Student: The target is bacterial gluconate 5-dehydrogenase.

Target sequence: MLTQGMAADLARSGVQVNAISPGYFATEMNRALVEDEAFTAWLTARTPAQRWGEVRELAGTLLYLASDASAFVSGQNIFVDGGMTAVV

Starting minibinder: PPLTVEEVRRLLVSDALREAERGRSPRRIERLEREAGRIQPGVAVEVRLSRDPRRPSVTFIVRRILPR

Modelled complex:
């Protein structure tokens, strides 16, 4: 919502605005949670990809949005979450 | 337990992304560029973290500022 409003106002000024909403990623800082069997079981049950994300998989989306490959993408909020928000 | 904003920021800015922001490590940047397309010279890119008190995590706001 906020990103869409900003994109509409800024498009006339040559500015693209997008957002990335990350899901659960296996990082060094949250290794204890990644190794927690009960928490990981909870996560995989709610995530269609049935796994934690890897940081590289978020980095690619950031570079995509920073590059010319996304030149026609604006006002979007991209969820990088293994499908978690797509399930009702 | 939920991650702090700083933990999310540190972890989501990978070595490759951090180096791209600082112009370091061309080899890692080149690999990511092949997967995501080219970053065009003359286009400014800002990446900011946005915190919503109602959400447990932070979002990335990515702005591309095209030349006139």

Tutor: All structures and changes in binding discussed here are computed predictions, not measurements.

Student: What does A36I+R64T do to the starting binder?

Tutor: Binder Ala36 sits in the second helix and Arg64 in the second strand, but the start has no reliable pose from which to read contacts. The mutant is predicted to bind worse. It cannot be placed reliably either, so the reason is unclear, and the start remains our baseline.

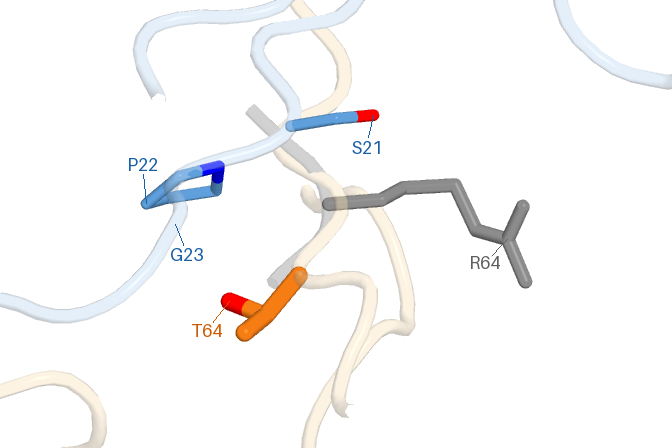
R64T is shown near target Ser21, Pro22 and Gly23, with the old side chain gray, the new one orange and target residues blue. These views use one predicted model apiece and draw its polar contacts as dashes; only those that persist from model to model count as bonds in the text.

Student: What about R9A+R10K, replacing two arginines in the first helix whose contacts are unknown?

Tutor: This pair is expected to enhance affinity greatly and becomes the baseline. Binder Ala9 now rests against target Leu63, and Lys10 against target Arg56 and Ala59. A small nonpolar residue probably suits that leucine better than a long charged one, though the two replacements cannot be credited separately.

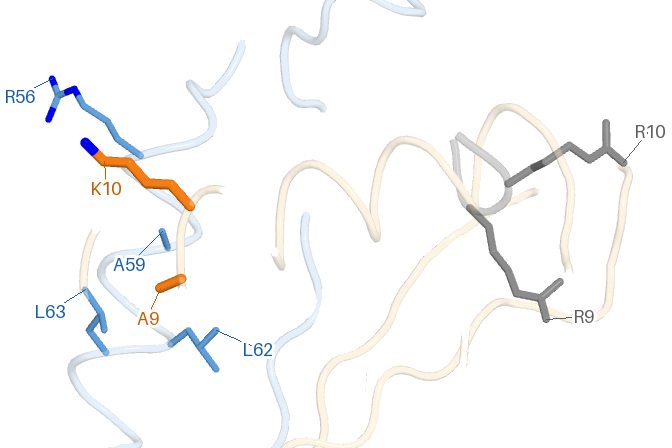
R9A+R10K is shown with target Arg56, Ala59, Leu62 and Leu63.

Student: How does V62A+R63L fare in the second strand?

Tutor: Binder Val62 pairs its backbone with target Asn18 and touches target Leu65, while binder Arg63 lies against target Val17. The mutant is predicted to bind far worse than the baseline and has no dependable pose. Alanine offers less nonpolar surface and favors strands less than valine, which may matter, but losing the arginine could contribute too.

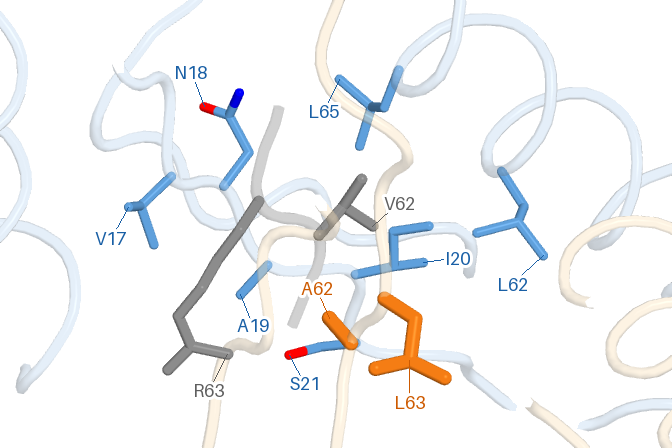
V62A+R63L appears beside target Val17, Asn18 and Leu65.

Student: And V5L+R18V, in the first helix?

Tutor: Binder Val5 only grazes target Leu63, and binder Arg18 leans on target Met29. Binding is predicted to be better, so both replacements carry forward. Binder Leu5 packs against Leu63, and Val18 keeps the methionine contact. Elsewhere, binder Gln40 gains a hydrogen bond to the backbone of target Ala66, while Lys10 leaves target Arg56. Leucine's longer reach and valine's nonpolar surface are both plausible contributors.

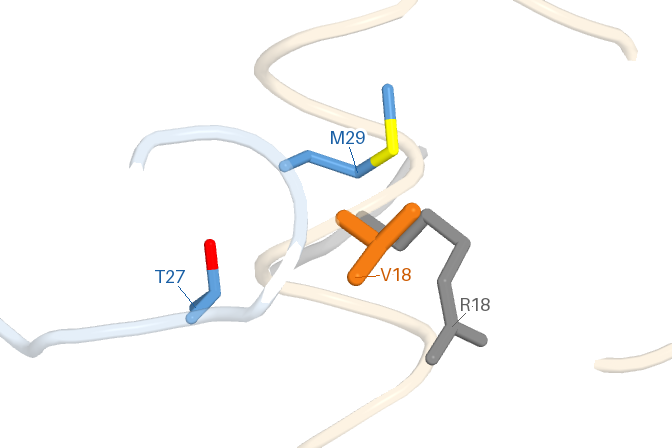
R18V is shown next to target Thr27 and Met29.

Student: What if the arginine returns, in V18R+P67R?

Tutor: Binder Val18 touches target Met29, whereas Pro67, in the binder's tail, has no lasting contact. The pair is expected to reduce affinity and is dropped. Arg18 still meets the methionine, Arg67 finds no steady partner, and binder Arg64 gains a hydrogen bond to the backbone of target Ser67. These contacts do not explain the decline, though methionine may prefer a nonpolar neighbor.

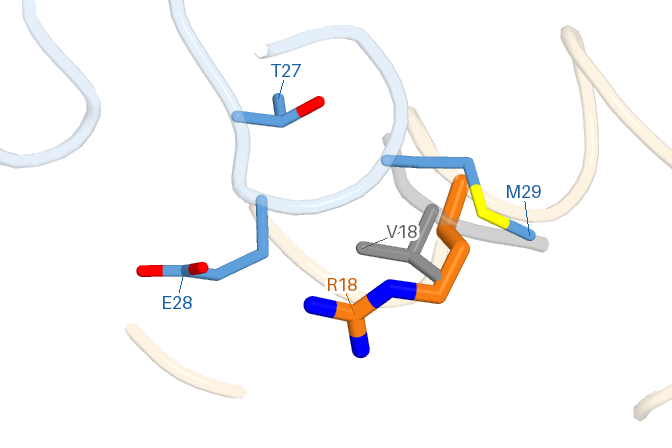
V18R is drawn with target Thr27, Glu28 and Met29.

Student: What happens with E6R+A9R?

Tutor: Binder Glu6 and Ala9 both lie against Leu63 on a target helix. This mutant is predicted to bind far worse, and no trustworthy pose emerges. Two bulky positive side chains probably fit poorly around that leucine. The start, which also lacks a clear pose, shares Arg9, but neither comparison isolates it.

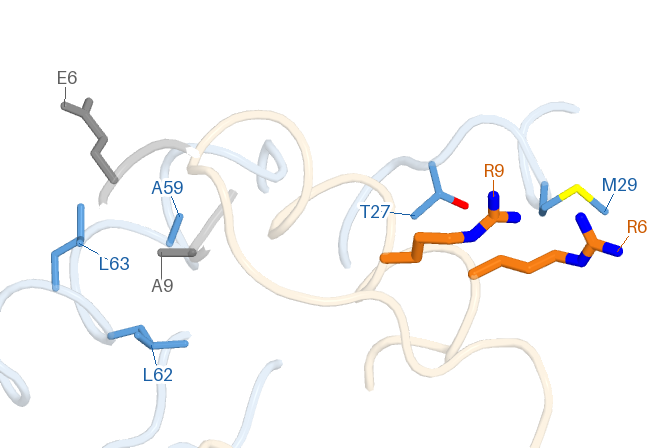
E6R+A9R is shown by target Ala59, Leu62 and Leu63.

Student: And E21T on its own?

Tutor: Glu21, in the binder's first helix, touches target Asn30 and hydrogen-bonds to it. The replacement is expected to reduce affinity, so glutamate stays. Thr21 makes no persistent contact with the target. Threonine can form hydrogen bonds too, but it is probably too short to reach this asparagine.

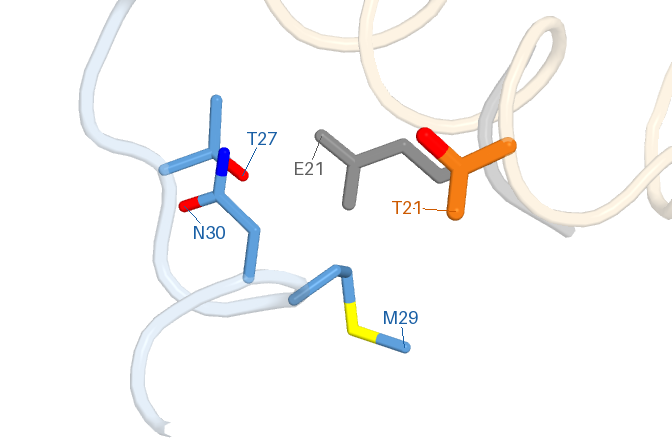
E21T appears with target Thr27, Met29 and Asn30.

Student: Binder Leu12 only brushes target Leu62. What does L12P do?

Tutor: Predicted binding is far worse, and the binder can no longer be placed with confidence. Proline lacks the backbone hydrogen needed for helical hydrogen bonding, so it likely distorts the middle of the first helix. A residue with little target contact can still hold its neighbors in position.

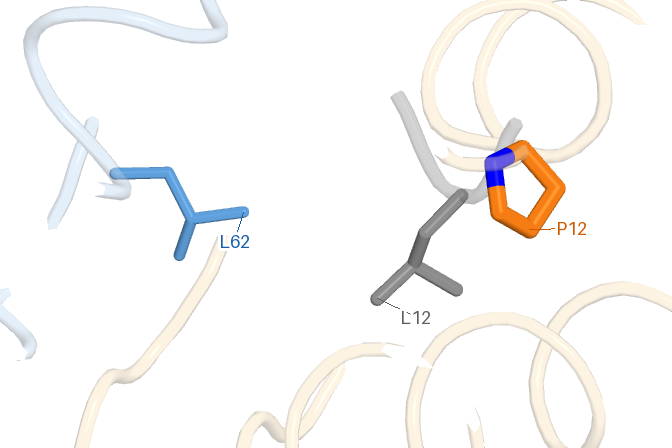
L12P is shown beside target Leu62.

Student: How about V62Y+R64K?

Tutor: Binder Val62 pairs with target Asn18 and contacts target Leu65. Binder Arg64 pairs backbones with target Gln16, makes another hydrogen bond to it and packs against it. It also touches target Ala66 and Asp68, bonding to the former's backbone and forming a salt bridge with the latter. The pair is expected to reduce affinity sharply, leaving no reliable pose. Tyrosine may be too large, and lysine may not reproduce arginine's hydrogen bonds despite keeping its charge.

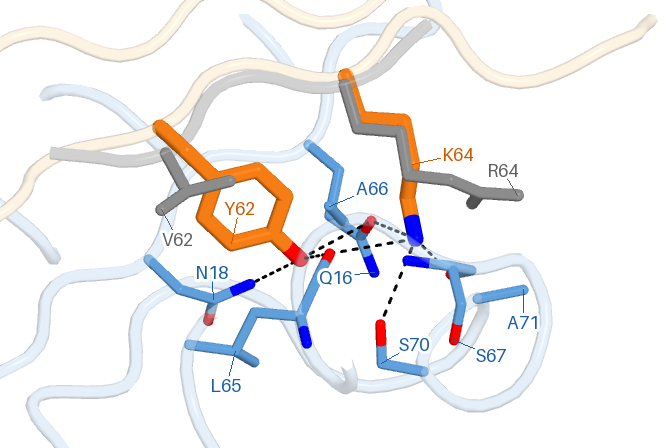
V62Y+R64K is drawn with target Gln16, Asn18, Leu65 and Ala66.

Student: What comes of V18T+P67A?

Tutor: In the baseline, binder Val18 meets target Met29 and binder Pro67 has no regular partner. The mutant is predicted to bind worse. Thr18 retains the contact and Ala67 gains none, so the contacts give no explanation. Threonine resembles valine in shape but is polar, which fits a nonpolar preference here. However, both mutants that replace Val18 also remove Pro67, so the proline could matter instead.

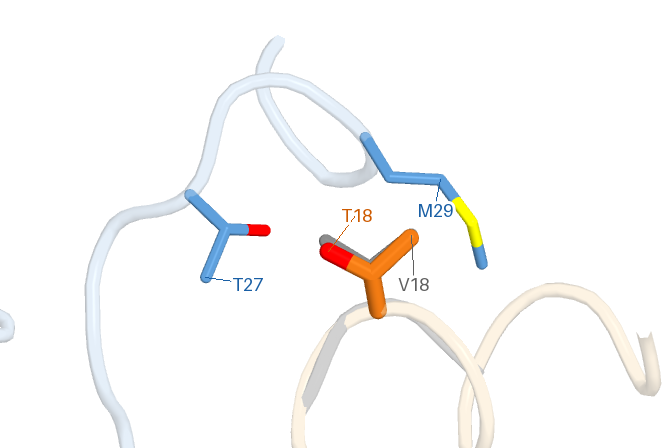
V18T appears next to target Thr27 and Met29.

Student: And E6R+F60K?

Tutor: Binder Glu6 touches target Leu63. Binder Phe60, in the second strand, pairs backbones with target Ile20 and packs against target Ile20 and Leu58. A large reduction in affinity is expected, with no credible pose remaining. Putting a charge into that hydrophobic patch is probably costly, although E6R may share the responsibility.

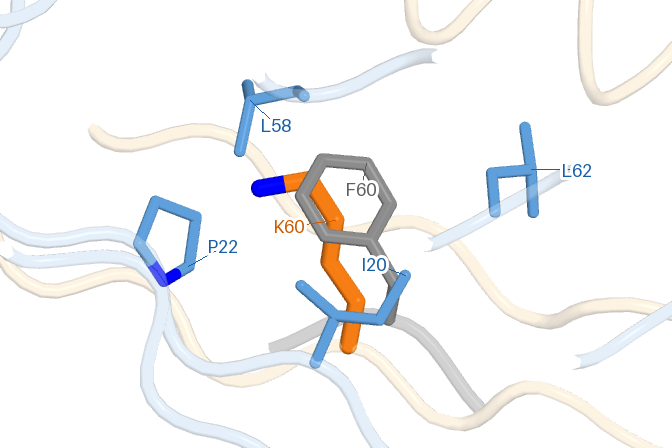
F60K is shown among target Ile20, Pro22, Leu58 and Leu62.

Student: Ala36, in the binder's second helix, has no steady target contact. What does A36F do?

Tutor: It is predicted to bind better and becomes the baseline. Phe36 reaches target Leu62 and Ala66, so the ring likely covers nonpolar surface that alanine cannot. Binder Arg22 also gains a hydrogen bond to the backbone of target Met29, while binder Arg64 loses its bond to that of target Ala66. The earlier isoleucine here is not a fair comparison, since it comes with R64T in the starting design.

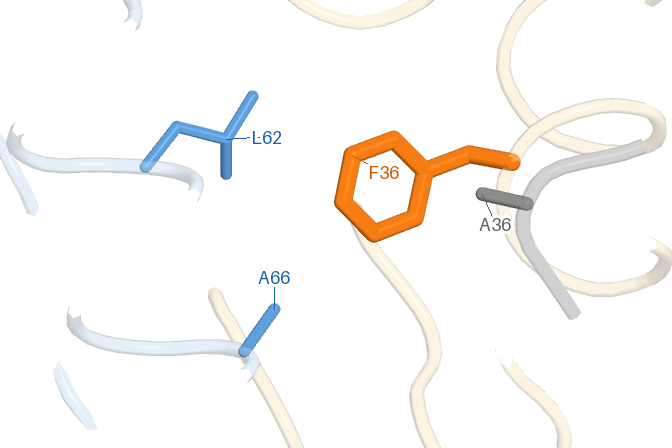
A36F is drawn with target Leu62 and Ala66.

Student: What about I65R, in the second strand?

Tutor: Binder Ile65 makes only glancing contact with target Gly14. Predicted affinity is about the same, and the baseline stays. Arg65 skims target Ser13, Gly14 and Val15, while binder Arg64 gains contact with target Ser67 and a hydrogen bond to its backbone. Those additions apparently bring little net benefit.

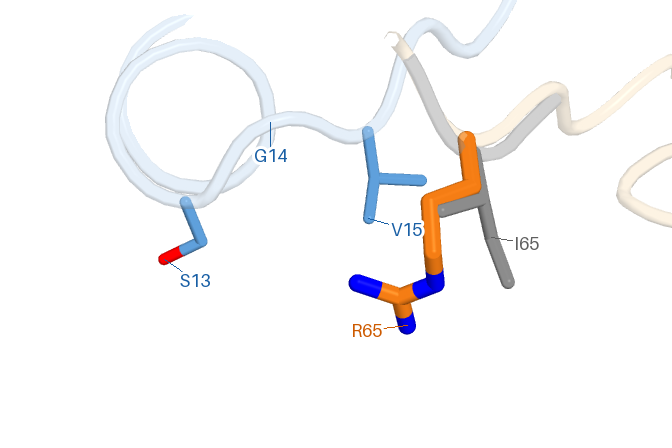
I65R is shown near target Ser13, Gly14 and Val15.

Student: And I65Y, replacing the same lightly engaged isoleucine with a ring?

Tutor: Affinity is expected to be essentially unchanged, so isoleucine remains. Tyr65 settles against target Val15, but binder Arg22 loses its bond to target Met29. Binder Arg64 and Leu66 also stop packing against target Asp68 and Ala71, respectively. The gain and losses may cancel, or this side chain may simply matter little.

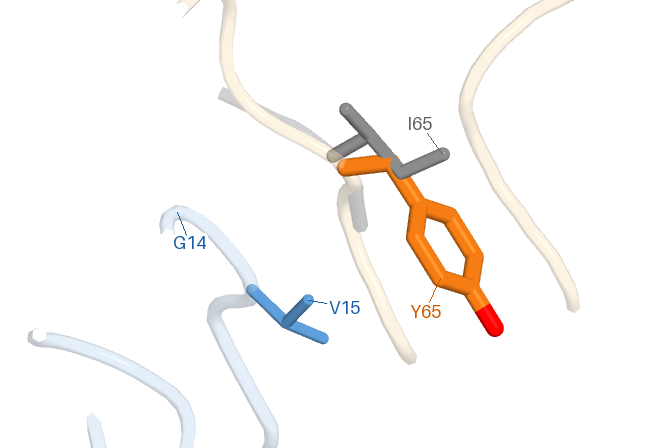
I65Y appears beside target Gly14 and Val15.

Student: How does R22K+R64L compare with the baseline?

Tutor: Binder Arg22 bonds to the backbone of target Met29. Binder Arg64 hydrogen-bonds to target Gln16, touches target Ala66 and forms the salt bridge with target Asp68. The mutant is predicted to bind far worse and lacks a settled pose. Leucine supplies neither charge nor side-chain hydrogen bonds, a likely cause. Every mutant that replaces Arg64 fares worse, though each carries a second replacement.

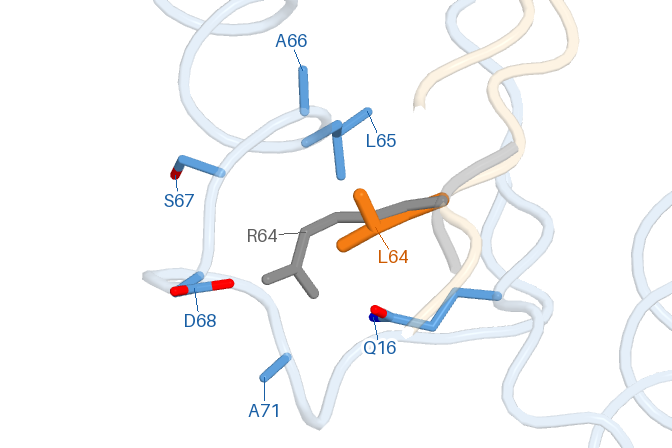
R64L is drawn with target Gln16, Ala66 and Asp68.

Student: What does I61L do?

Tutor: Binder Ile61, in the second strand, rests on target Ala19. Predicted binding is about level with the baseline, and the replacement is not kept. Leu61 lightly touches target Asn18 and Ala19, and the bond from binder Arg22 to target Met29 disappears. The position seems to tolerate either branching pattern, and that bond may count for little.

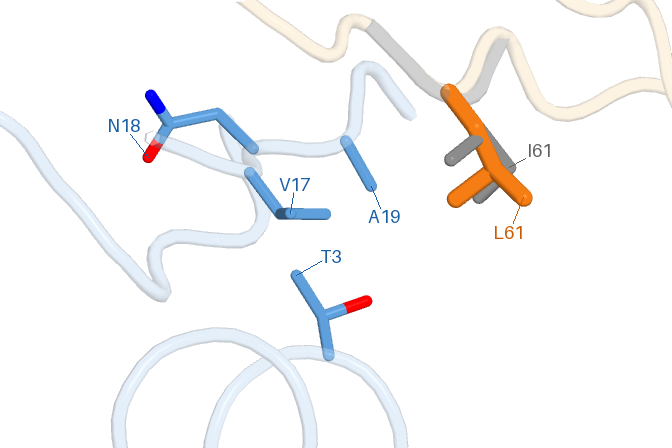
I61L is shown with target Val17, Asn18 and Ala19.

Student: And E6I+A9I, at two binder positions that contact target Leu63?

Tutor: This pair is expected to reduce affinity. Ile6 hardly reaches Leu63, while Ile9 spreads across target Ala59, Leu62 and Leu63. Binder Val13 gains contact with target Val55 as binder Ser14 loses it, binder Leu5 leaves Leu63, and binder Arg22 loses its bond to target Met29. Extra bulk at position 9 may shift the helix, although losing Glu6 could also matter.

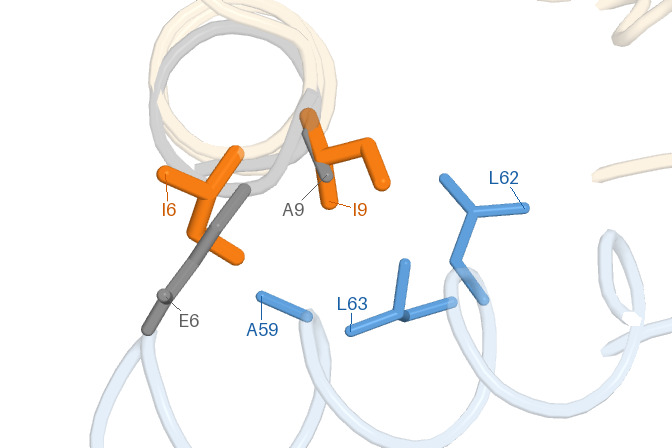
E6I+A9I appears with target Ala59, Leu62 and Leu63.

Student: Which design comes out best overall?

Tutor: The one carrying V5L+R9A+R10K+R18V+A36F. It is predicted to bind far better than the start, with a confidently modelled interface.

Final sequence: PPLTLEEVAKLLVSDALVEAERGRSPRRIERLEREFGRIQPGVAVEVRLSRDPRRPSVTFIVRRILPR

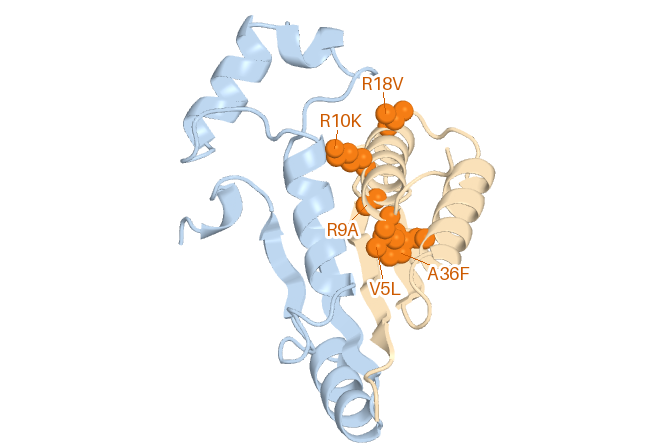
The whole final complex shows the target in pale blue and the binder in pale orange, with side chains that differ from the start as orange spheres.

Student: So what does this target want from a binder?

Tutor: The predictions favor a binder strand running along the target's own, with the backbones of binder Phe60, Val62, Arg64 and Leu66 bonding to target Ile20, Asn18, Gln16 and Gly14, respectively. The preferred side chains appear to be a large hydrophobic one at 60, a compact branched one at 62, and arginine at 64 for target Gln16 and Asp68. Binder positions 61 and 65 tolerate the replacements tried.

They also favor nonpolar cover for the target's helix: binder Leu5 and a small Ala9 at target Leu63, binder Val13 and Leu17 at target Leu58, and binder Phe36 over target Leu62 and Ala66. Only that ring's benefit is isolated by a single replacement. Farther along the binder's first helix, valine seems to suit position 18 beside target Met29, and glutamate is preferred to threonine at 21, although its bond to target Asn30 is not among the final contacts.

The predictions argue against proline within the first helix. On the less certain evidence of paired replacements, they also discourage bulk at binder position 9, arginine at 6, charge at 60, a smaller or much larger residue at 62, and giving up Arg64.